# Substitutions in a minibinder against RimP

An arginine on a β-strand of ribosome maturation factor RimP, from unclassified Ignavibacteria, is the landmark of this site, with residues from several strands of a 70-residue minibinder gathered around it.

Target sequence: MNLSASNIKEVADDVISNLGYFLIDFSIRGHDKNTVIEIYIDSERYISADDCSKVSRELNSRLQSLIQPEDNYRLDVSSPGVDRPLKFIQQFFKHLNKKFELSYKQEADTKKVVARLIEVKGETLKFLLNNNEELIIIFKDILRAKVIISFS

Starting binder: EEEVYFAANGYEIEIVGDTAYLKYEVDGKTYEEKEPAKPVGDNYQAAFVVVTDSKDEDALRSVVFSIKRQ

Predicted complex (target, then binder):
Amino acid sequence: MNLSASNIKEVADDVISNLGYFLIDFSIRGHDKNTVIEIYIDSERYISADDCSKVSRELNSRLQSLIQPEDNYRLDVSSPGVDRPLKFIQQFFKHLNKKFELSYKQEADTKKVVARLIEVKGETLKFLLNNNEELIIIFKDILRAKVIISFS
Amino acid sequence: EEEVYFAANGYEIEIVGDTAYLKYEVDGKTYEEKEPAKPVGDNYQAAFVVVTDSKDEDALRSVVFSIKRQ
């Protein structure tokens, strides 16, 4: 069976969701006749190397029946980095009380702010601005949300 | 001694014996790491913690590489 990116993505999504994680990003491409499958996962709690290893083992098991023995591949399973915006509202829970760089839609405009996440409720996020004003955003209006890592 | 080399997507990985060597670049700065490599089925598997931002080296993520043995 010839593998396509969509077939591999479907298997990956099934494995990841069944293990209780979210598929954040997926890519597949060749390099010198070798395939690299790159997968980013997250959950409501922080992702450890053990989480990534679990996904890697399960996905490799599923992929071996689909990939020819003479074909080579590398599977990369990782947590998201600070440069990856949050995609699911469930990812926000572990970042309560942290500052975010936000871009969001307000009518016809795009707004950009730095604000602290203080509440996640349903599909609504509440942030506290530097002037102590509250900003309430529906998650679907968020265009980009990046956690700011602070040093003490 | 078995050797595996795979370089793609900005990660250069070489496995020599039971050790995985990783080389990668973030914003022009080169990082080199080593970790144990263990066999898992027909693959070698190695876990690393990598830097995601050269201006904030506490900005880390976990990544697990799995490379098929030849």
């Amino acid at each position: 069976m010839n593998l396509s990116a969509s077939n591999i993505k479907e298997v990956a999504d099934d494995v990841i969701s069944n293990l209780g994680y979210f598929l954040i990003d997926f890519s597949i491409r060749g390099h010198d006749k070798n395939t690299v499958i790159e997968i980013y996962i997250d959950s409501e709690r922080y992702i450890s190397a053990d989480d990534c290893s679990k996904v890697s083992r399960e996905l490799n098991s599923r992929l071996q029946s689909l990939i020819q023995p003479e074909d080579n591949y590398r599977l990369d399973v990782s947590s998201p980095g600070v440069d990856r915006p949050l995609k699911f509202i469930q990812q926000f829970f572990k970042h309560l009380n942290k500052k975010f760089e936000l871009s969001y839609k307000q009518e016809a405009d795009t707004k950009k702010v730095v604000a602290r996440l203080i509440e996640v409720k349903g599909e609504t996020l509440k942030f506290l601005l530097n002037n102590n004003e509250e900003l309430i955003i529906i998650f679907k209006d968020i265009l980009r949300a990046k956690v700011i890592i602070s040093f003490s | 001694e078995e050797e595996v080399y795979f370089a793609a997507n900005g990660y250069e990985i070489e496995i020599v014996g039971d050790t995985a060597y990783l080389k990668y670049e973030v914003d022009g700065k080169t990082y080199e790491e080593k970790e144990p490599a263990k066999p898992v089925g027909d693959n070698y598997q190695a876990a690393f913690v990598v830097v995601t931002d050269s201006k904030d080296e506490d900005a880390l993520r976990s990544v697990v590489f799995s490379i098929k043995r030849q």

That arginine is target R74. The binder's last strand pairs with the target backbone from L75 to S79, beside a target helix carrying A49, C52 and N60. Every structure and outcome here comes from computation, with no experiment behind it. Each step substitutes binder residues in the baseline, the best design so far.

## D58N

Binder D58 sits in a loop and packs against target F151. The substitution is predicted to boost binding and enters the baseline. N58 keeps that contact, while binder F6 reaches target N72 and binder Q45 engages target S53 and S56. Shedding a negative charge may help, though the local contacts offer no explanation.

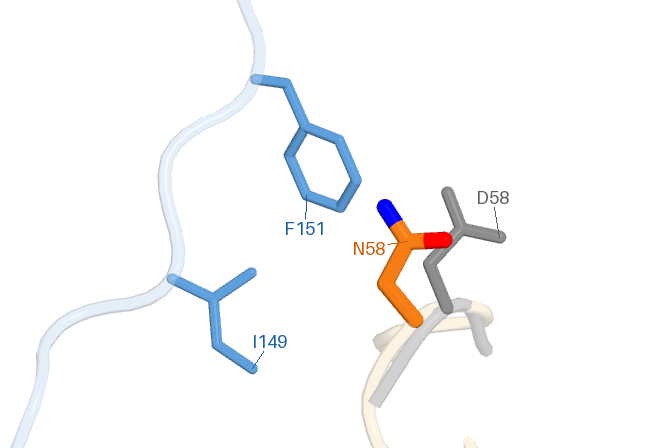
D58N beside target I149 and F151, with the old side chain gray, the new one orange and target residues blue. Throughout, dashed lines are the polar contacts of just the one model drawn; the text goes by what most predictions agree on, which may be fewer bonds.

## Y11E/N43Q

Binder Y11, on the second strand, hydrogen-bonds to target R74 through backbone, and N43, on the sixth, bonds to target N60. Predicted binding is weaker, so the baseline stands. In a shifted pose, Q43 bonds to the backbone of target P69. E11 forms a salt bridge with R74 but also approaches target D76, where repulsion may offset the gain. Either substitution could be responsible.

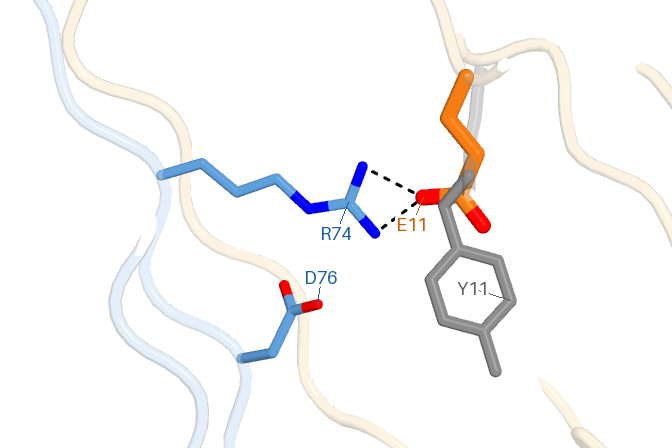
Y11E with target R74 and D76.

## D56N

Binder D56 is another loop residue resting on target F151. Replacing it is predicted to diminish binding. N56 finds no steady partner and the binder docks differently, so neutralizing an aspartate is no general remedy in this loop.

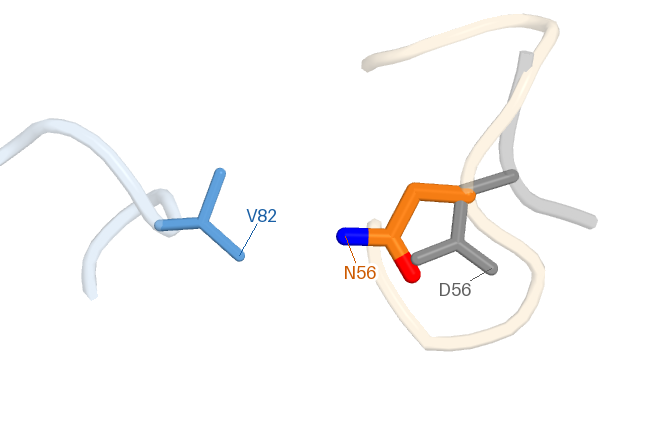
D56N near target V82, with the old binder laid onto the new pose.

## V64Y

Binder V64, in the pairing strand, lies against target C52 and S53 and shares backbone hydrogen bonds with target V77. Tyrosine is predicted to be severely damaging. The pose changes, with Y64 contacting target N60 and pairing with L75 instead. The ring probably cannot fit against the helix, forcing the strand out of register.

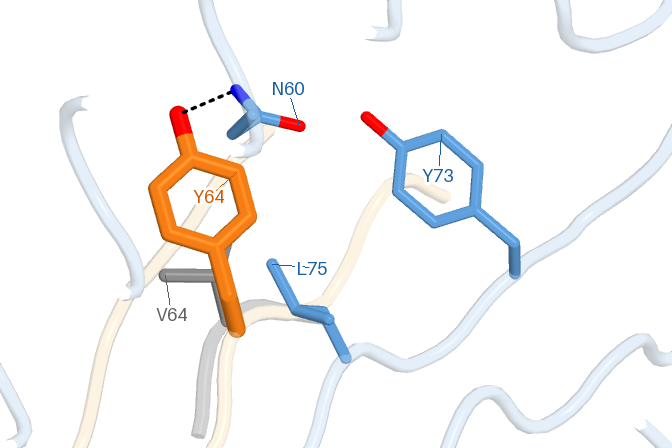
V64Y with target N60, Y73 and L75, the old binder overlaid on the new pose.

## I13T/F65Y

Binder I13, on the second strand, packs on target R74, while F65, on the pairing strand, covers both R74 and D76. The pair is predicted to be neutral and is not kept. The pose shifts, T13 loses contact and Y65 retains only R74. New hydrogen bonds from binder Q45 to target N60 and Q64 may compensate.

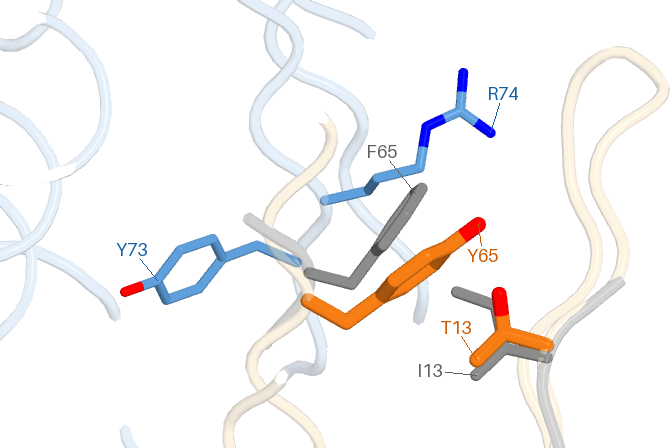
I13T/F65Y with target Y73 and R74, the old binder overlaid on the new pose.

## N43Y

This step revisits binder N43, the hydrogen-bond partner of target N60. Tyrosine is computed to be strongly unfavorable. Y43 packs on target Y73 and bonds to the backbone of Q68 and D71, but the pose shifts and binder F6 and N9 leave target V36. Accommodating the ring seems to cost more than its contacts return.

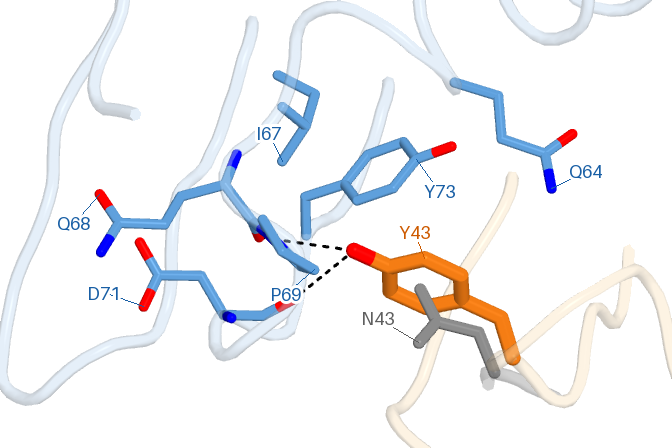
N43Y among target Q64, I67, Q68, P69, D71 and Y73, the old binder overlaid on the new pose.

## L60R

Binder L60, early in the pairing strand, only grazes target G81 and V82. Predicted binding is weaker with arginine. R60 has no lasting partner, and binder N9, I13 and N43 lose contacts. The leucine may help position the strand, a job poorly suited to a long, charged side chain.

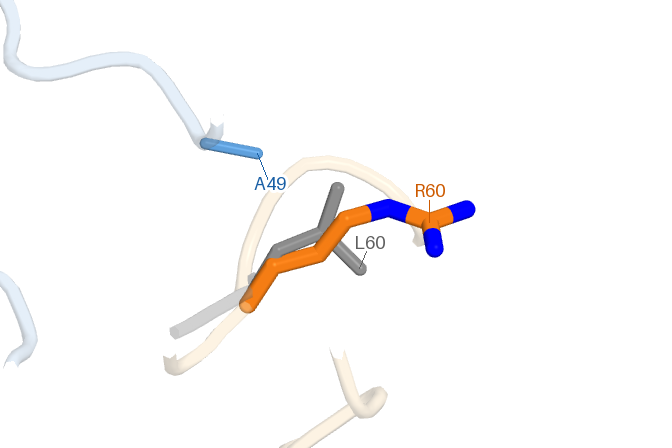
L60R near target A49, the old binder overlaid on the new pose.

## E3K/S62L

Binder E3, on the first strand, makes no steady target contact, while S62, in the pairing strand, has backbone hydrogen bonds with target S78 and S79. The combination is predicted to be advantageous, and both substitutions join D58N in the baseline. L62 keeps the S79 pairing and packs on target S48 and A49, while K3 stays out of contact. Elsewhere, binder N9 reaches target R29 and binder N43 loses its bond to target N60. The added nonpolar packing is a plausible cause, but neither substitution is tested alone.

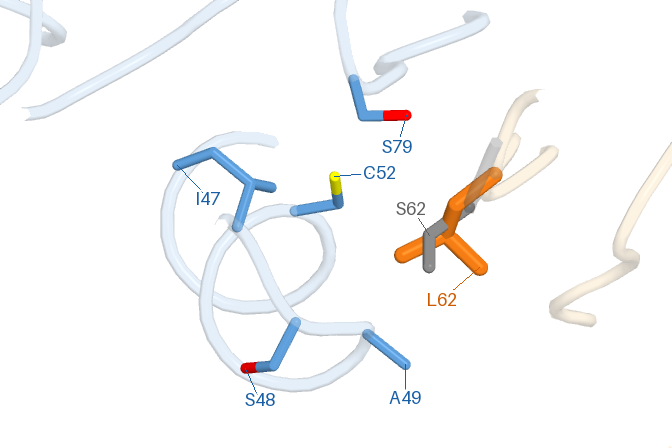
S62L with target I47, S48, A49, C52 and S79.

## A47I/F65M

Binder A47, on the sixth strand, brushes target A49, and F65 lies over target R74 and D76. Together the substitutions are predicted to diminish binding sharply. I47 has no steady contact, M65 touches only R74, and binder I13 comes off that arginine. Added bulk at 47 and the lost aromatic ring are both suspects.

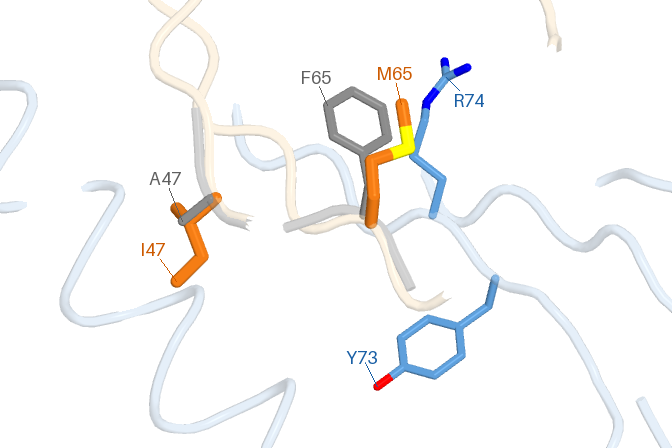
A47I/F65M with target Y73 and R74, the old binder overlaid on the new pose.

## A47S

Here binder A47, with its light touch on target A49, changes alone. Predicted binding is much weaker. S47 makes no steady contact and the binder adopts another pose. So large an effect from one hydroxyl suggests that alanine supports the binder's shape or its close fit to the target.

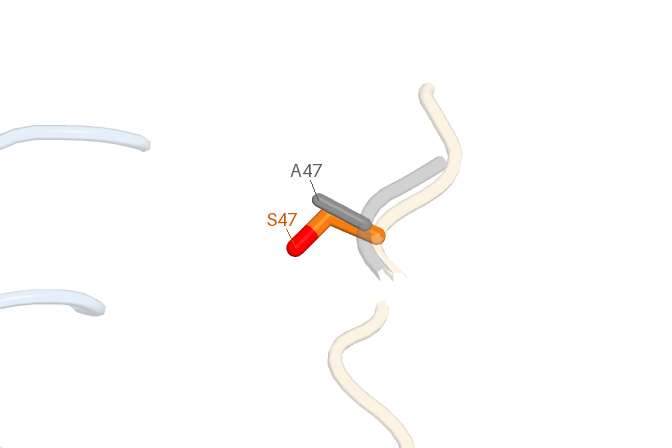
A47S, with the old binder overlaid on the new pose and no target residue close enough to draw.

## A59G

Binder A59, in the loop before the pairing strand, skims target V82 and D83. Glycine is predicted to be tolerated, without gain, and the baseline is unchanged. G59 still skims V82, though binder V63 loses its packing on target S78. The methyl group apparently contributes little.

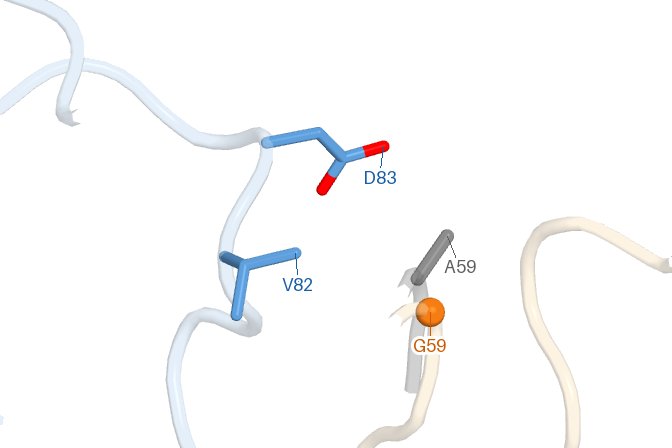
A59G with target V82 and D83.

## A47Y/S66H

Binder A47 sits at the edge of target A49, while S66, in the pairing strand, hydrogen-bonds to target N60 and pairs with L75. The double substitution is predicted to be highly deleterious. Y47 just reaches N60, and H66 packs on target Q64 and Y73, pairing with Y73 instead. Either larger side chain could have displaced the strand.

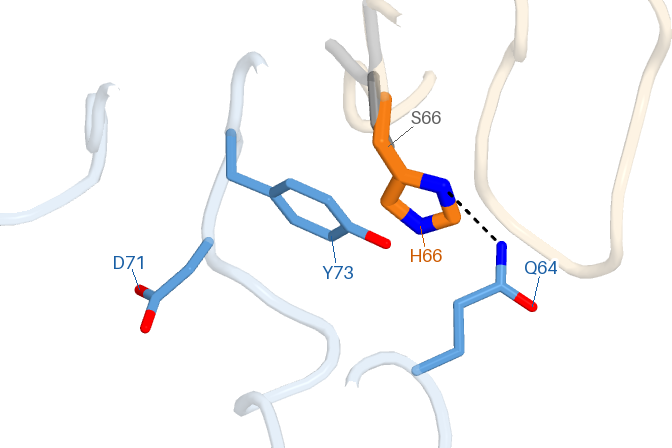
S66H with target Q64, D71 and Y73, the old binder overlaid on the new pose.

## D42E/N43T

Binder D42, in a loop, has marginal contact with target Q64, as neighboring N43 now does with target N60. The pair is computed to be very unfavorable. E42 and T43 keep the same faint contacts, which leaves the loss unexplained.

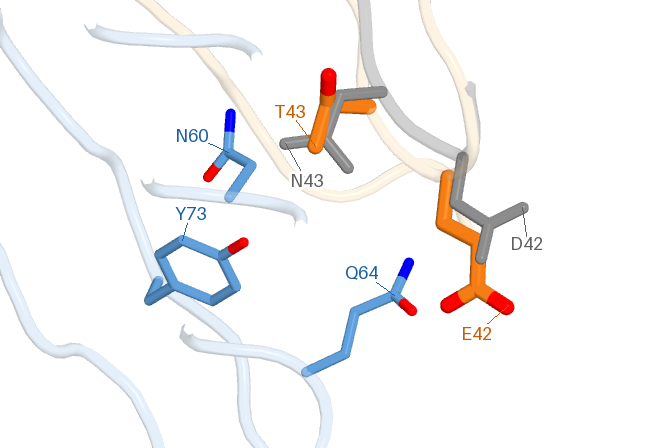
D42E/N43T with target N60, Q64 and Y73.

## N58G/I67L

Binder loop residue N58 now rests on target I149, and I67, late in the pairing strand, on target R74. Predicted binding is about the same, and neither substitution is adopted. G58 only brushes I149 and F151, while L67 maintains the R74 packing. Leucine seems an adequate stand-in, and the asparagine side chain may be dispensable.

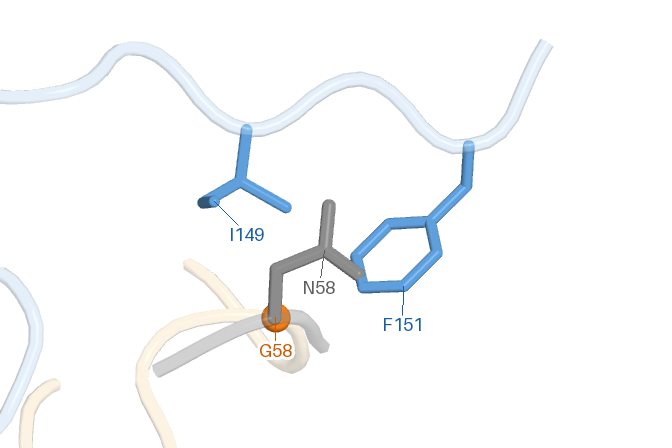
N58G with target I149 and F151.

## A47G/L62F

Binder A47 lightly touches target A49, while L62 packs on S48 and A49 and pairs with S79. This combination is predicted to be severely damaging. Neither new residue holds a steady contact, and in the shifted pose binder F6 leaves target N34 and Y73. Phenylalanine may be too bulky, or glycine may loosen its strand.

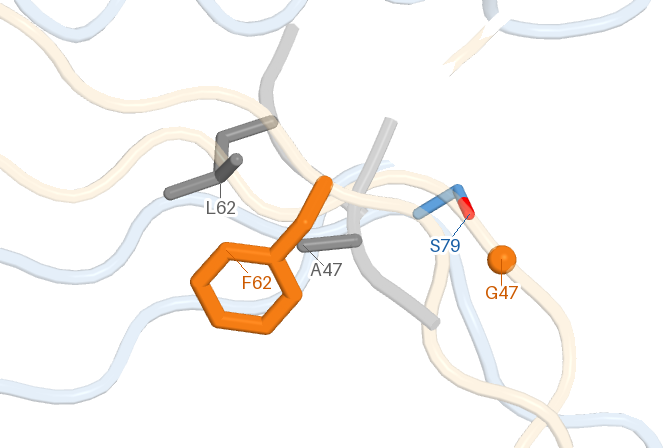
A47G/L62F with target S79, the old binder overlaid on the new pose.

## R61K

Binder R61, in the pairing strand, lies along target Y40 and S78 through G81 and hydrogen-bonds to S78. Lysine is predicted to diminish binding greatly. The variant cannot be placed with confidence, so its contacts are unknown. Since the charge is preserved, arginine's flat, hydrogen-bonding guanidinium group is probably what matters.

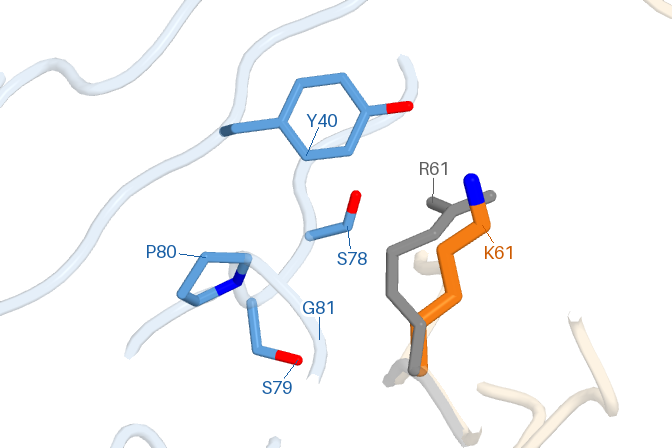
R61K laid onto the baseline pose, with target Y40, S78, S79, P80 and G81.

## The resulting design

The best design is E3K/D58N/S62L. Its interface is confidently modelled, and its predicted binding is far stronger than that of the starting binder.

Final binder: EEKVYFAANGYEIEIVGDTAYLKYEVDGKTYEEKEPAKPVGDNYQAAFVVVTDSKDENALRLVVFSIKRQ

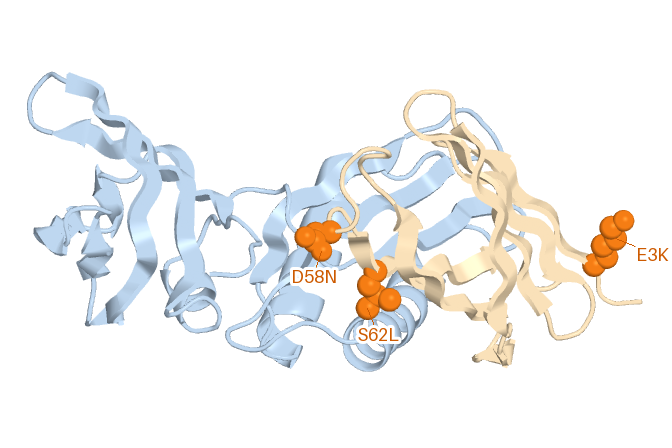
The final complex, with the target pale blue, the binder pale orange and the side chains that differ from the start as orange spheres.

## What RimP wants from a binder

The predictions favor a strand held in register, with binder positions 62, 64 and 66 paired to target S79, V77 and L75. They favor arginine at 61 against target Y40 and the S78–G81 stretch, and compact valine at 64 against target C52. Leucine at 62 and serine at 66 also appear suitable, though both are varied only in combination.

Around target R74, the favored design places aromatic and aliphatic side chains at binder 6, 13, 65 and 67, with backbone hydrogen bonds from 8 and 11. Some conservative changes are tolerated there, but a variant adding a salt bridge near target D76 fares worse.

Away from the main contacts, the predictions favor keeping binder A47, N43, D56 and L60, and an uncharged residue at 58, while position 59 accepts glycine. They argue against bulky rings on the face that meets the target helix, and against assuming that a lightly touching residue is free to change.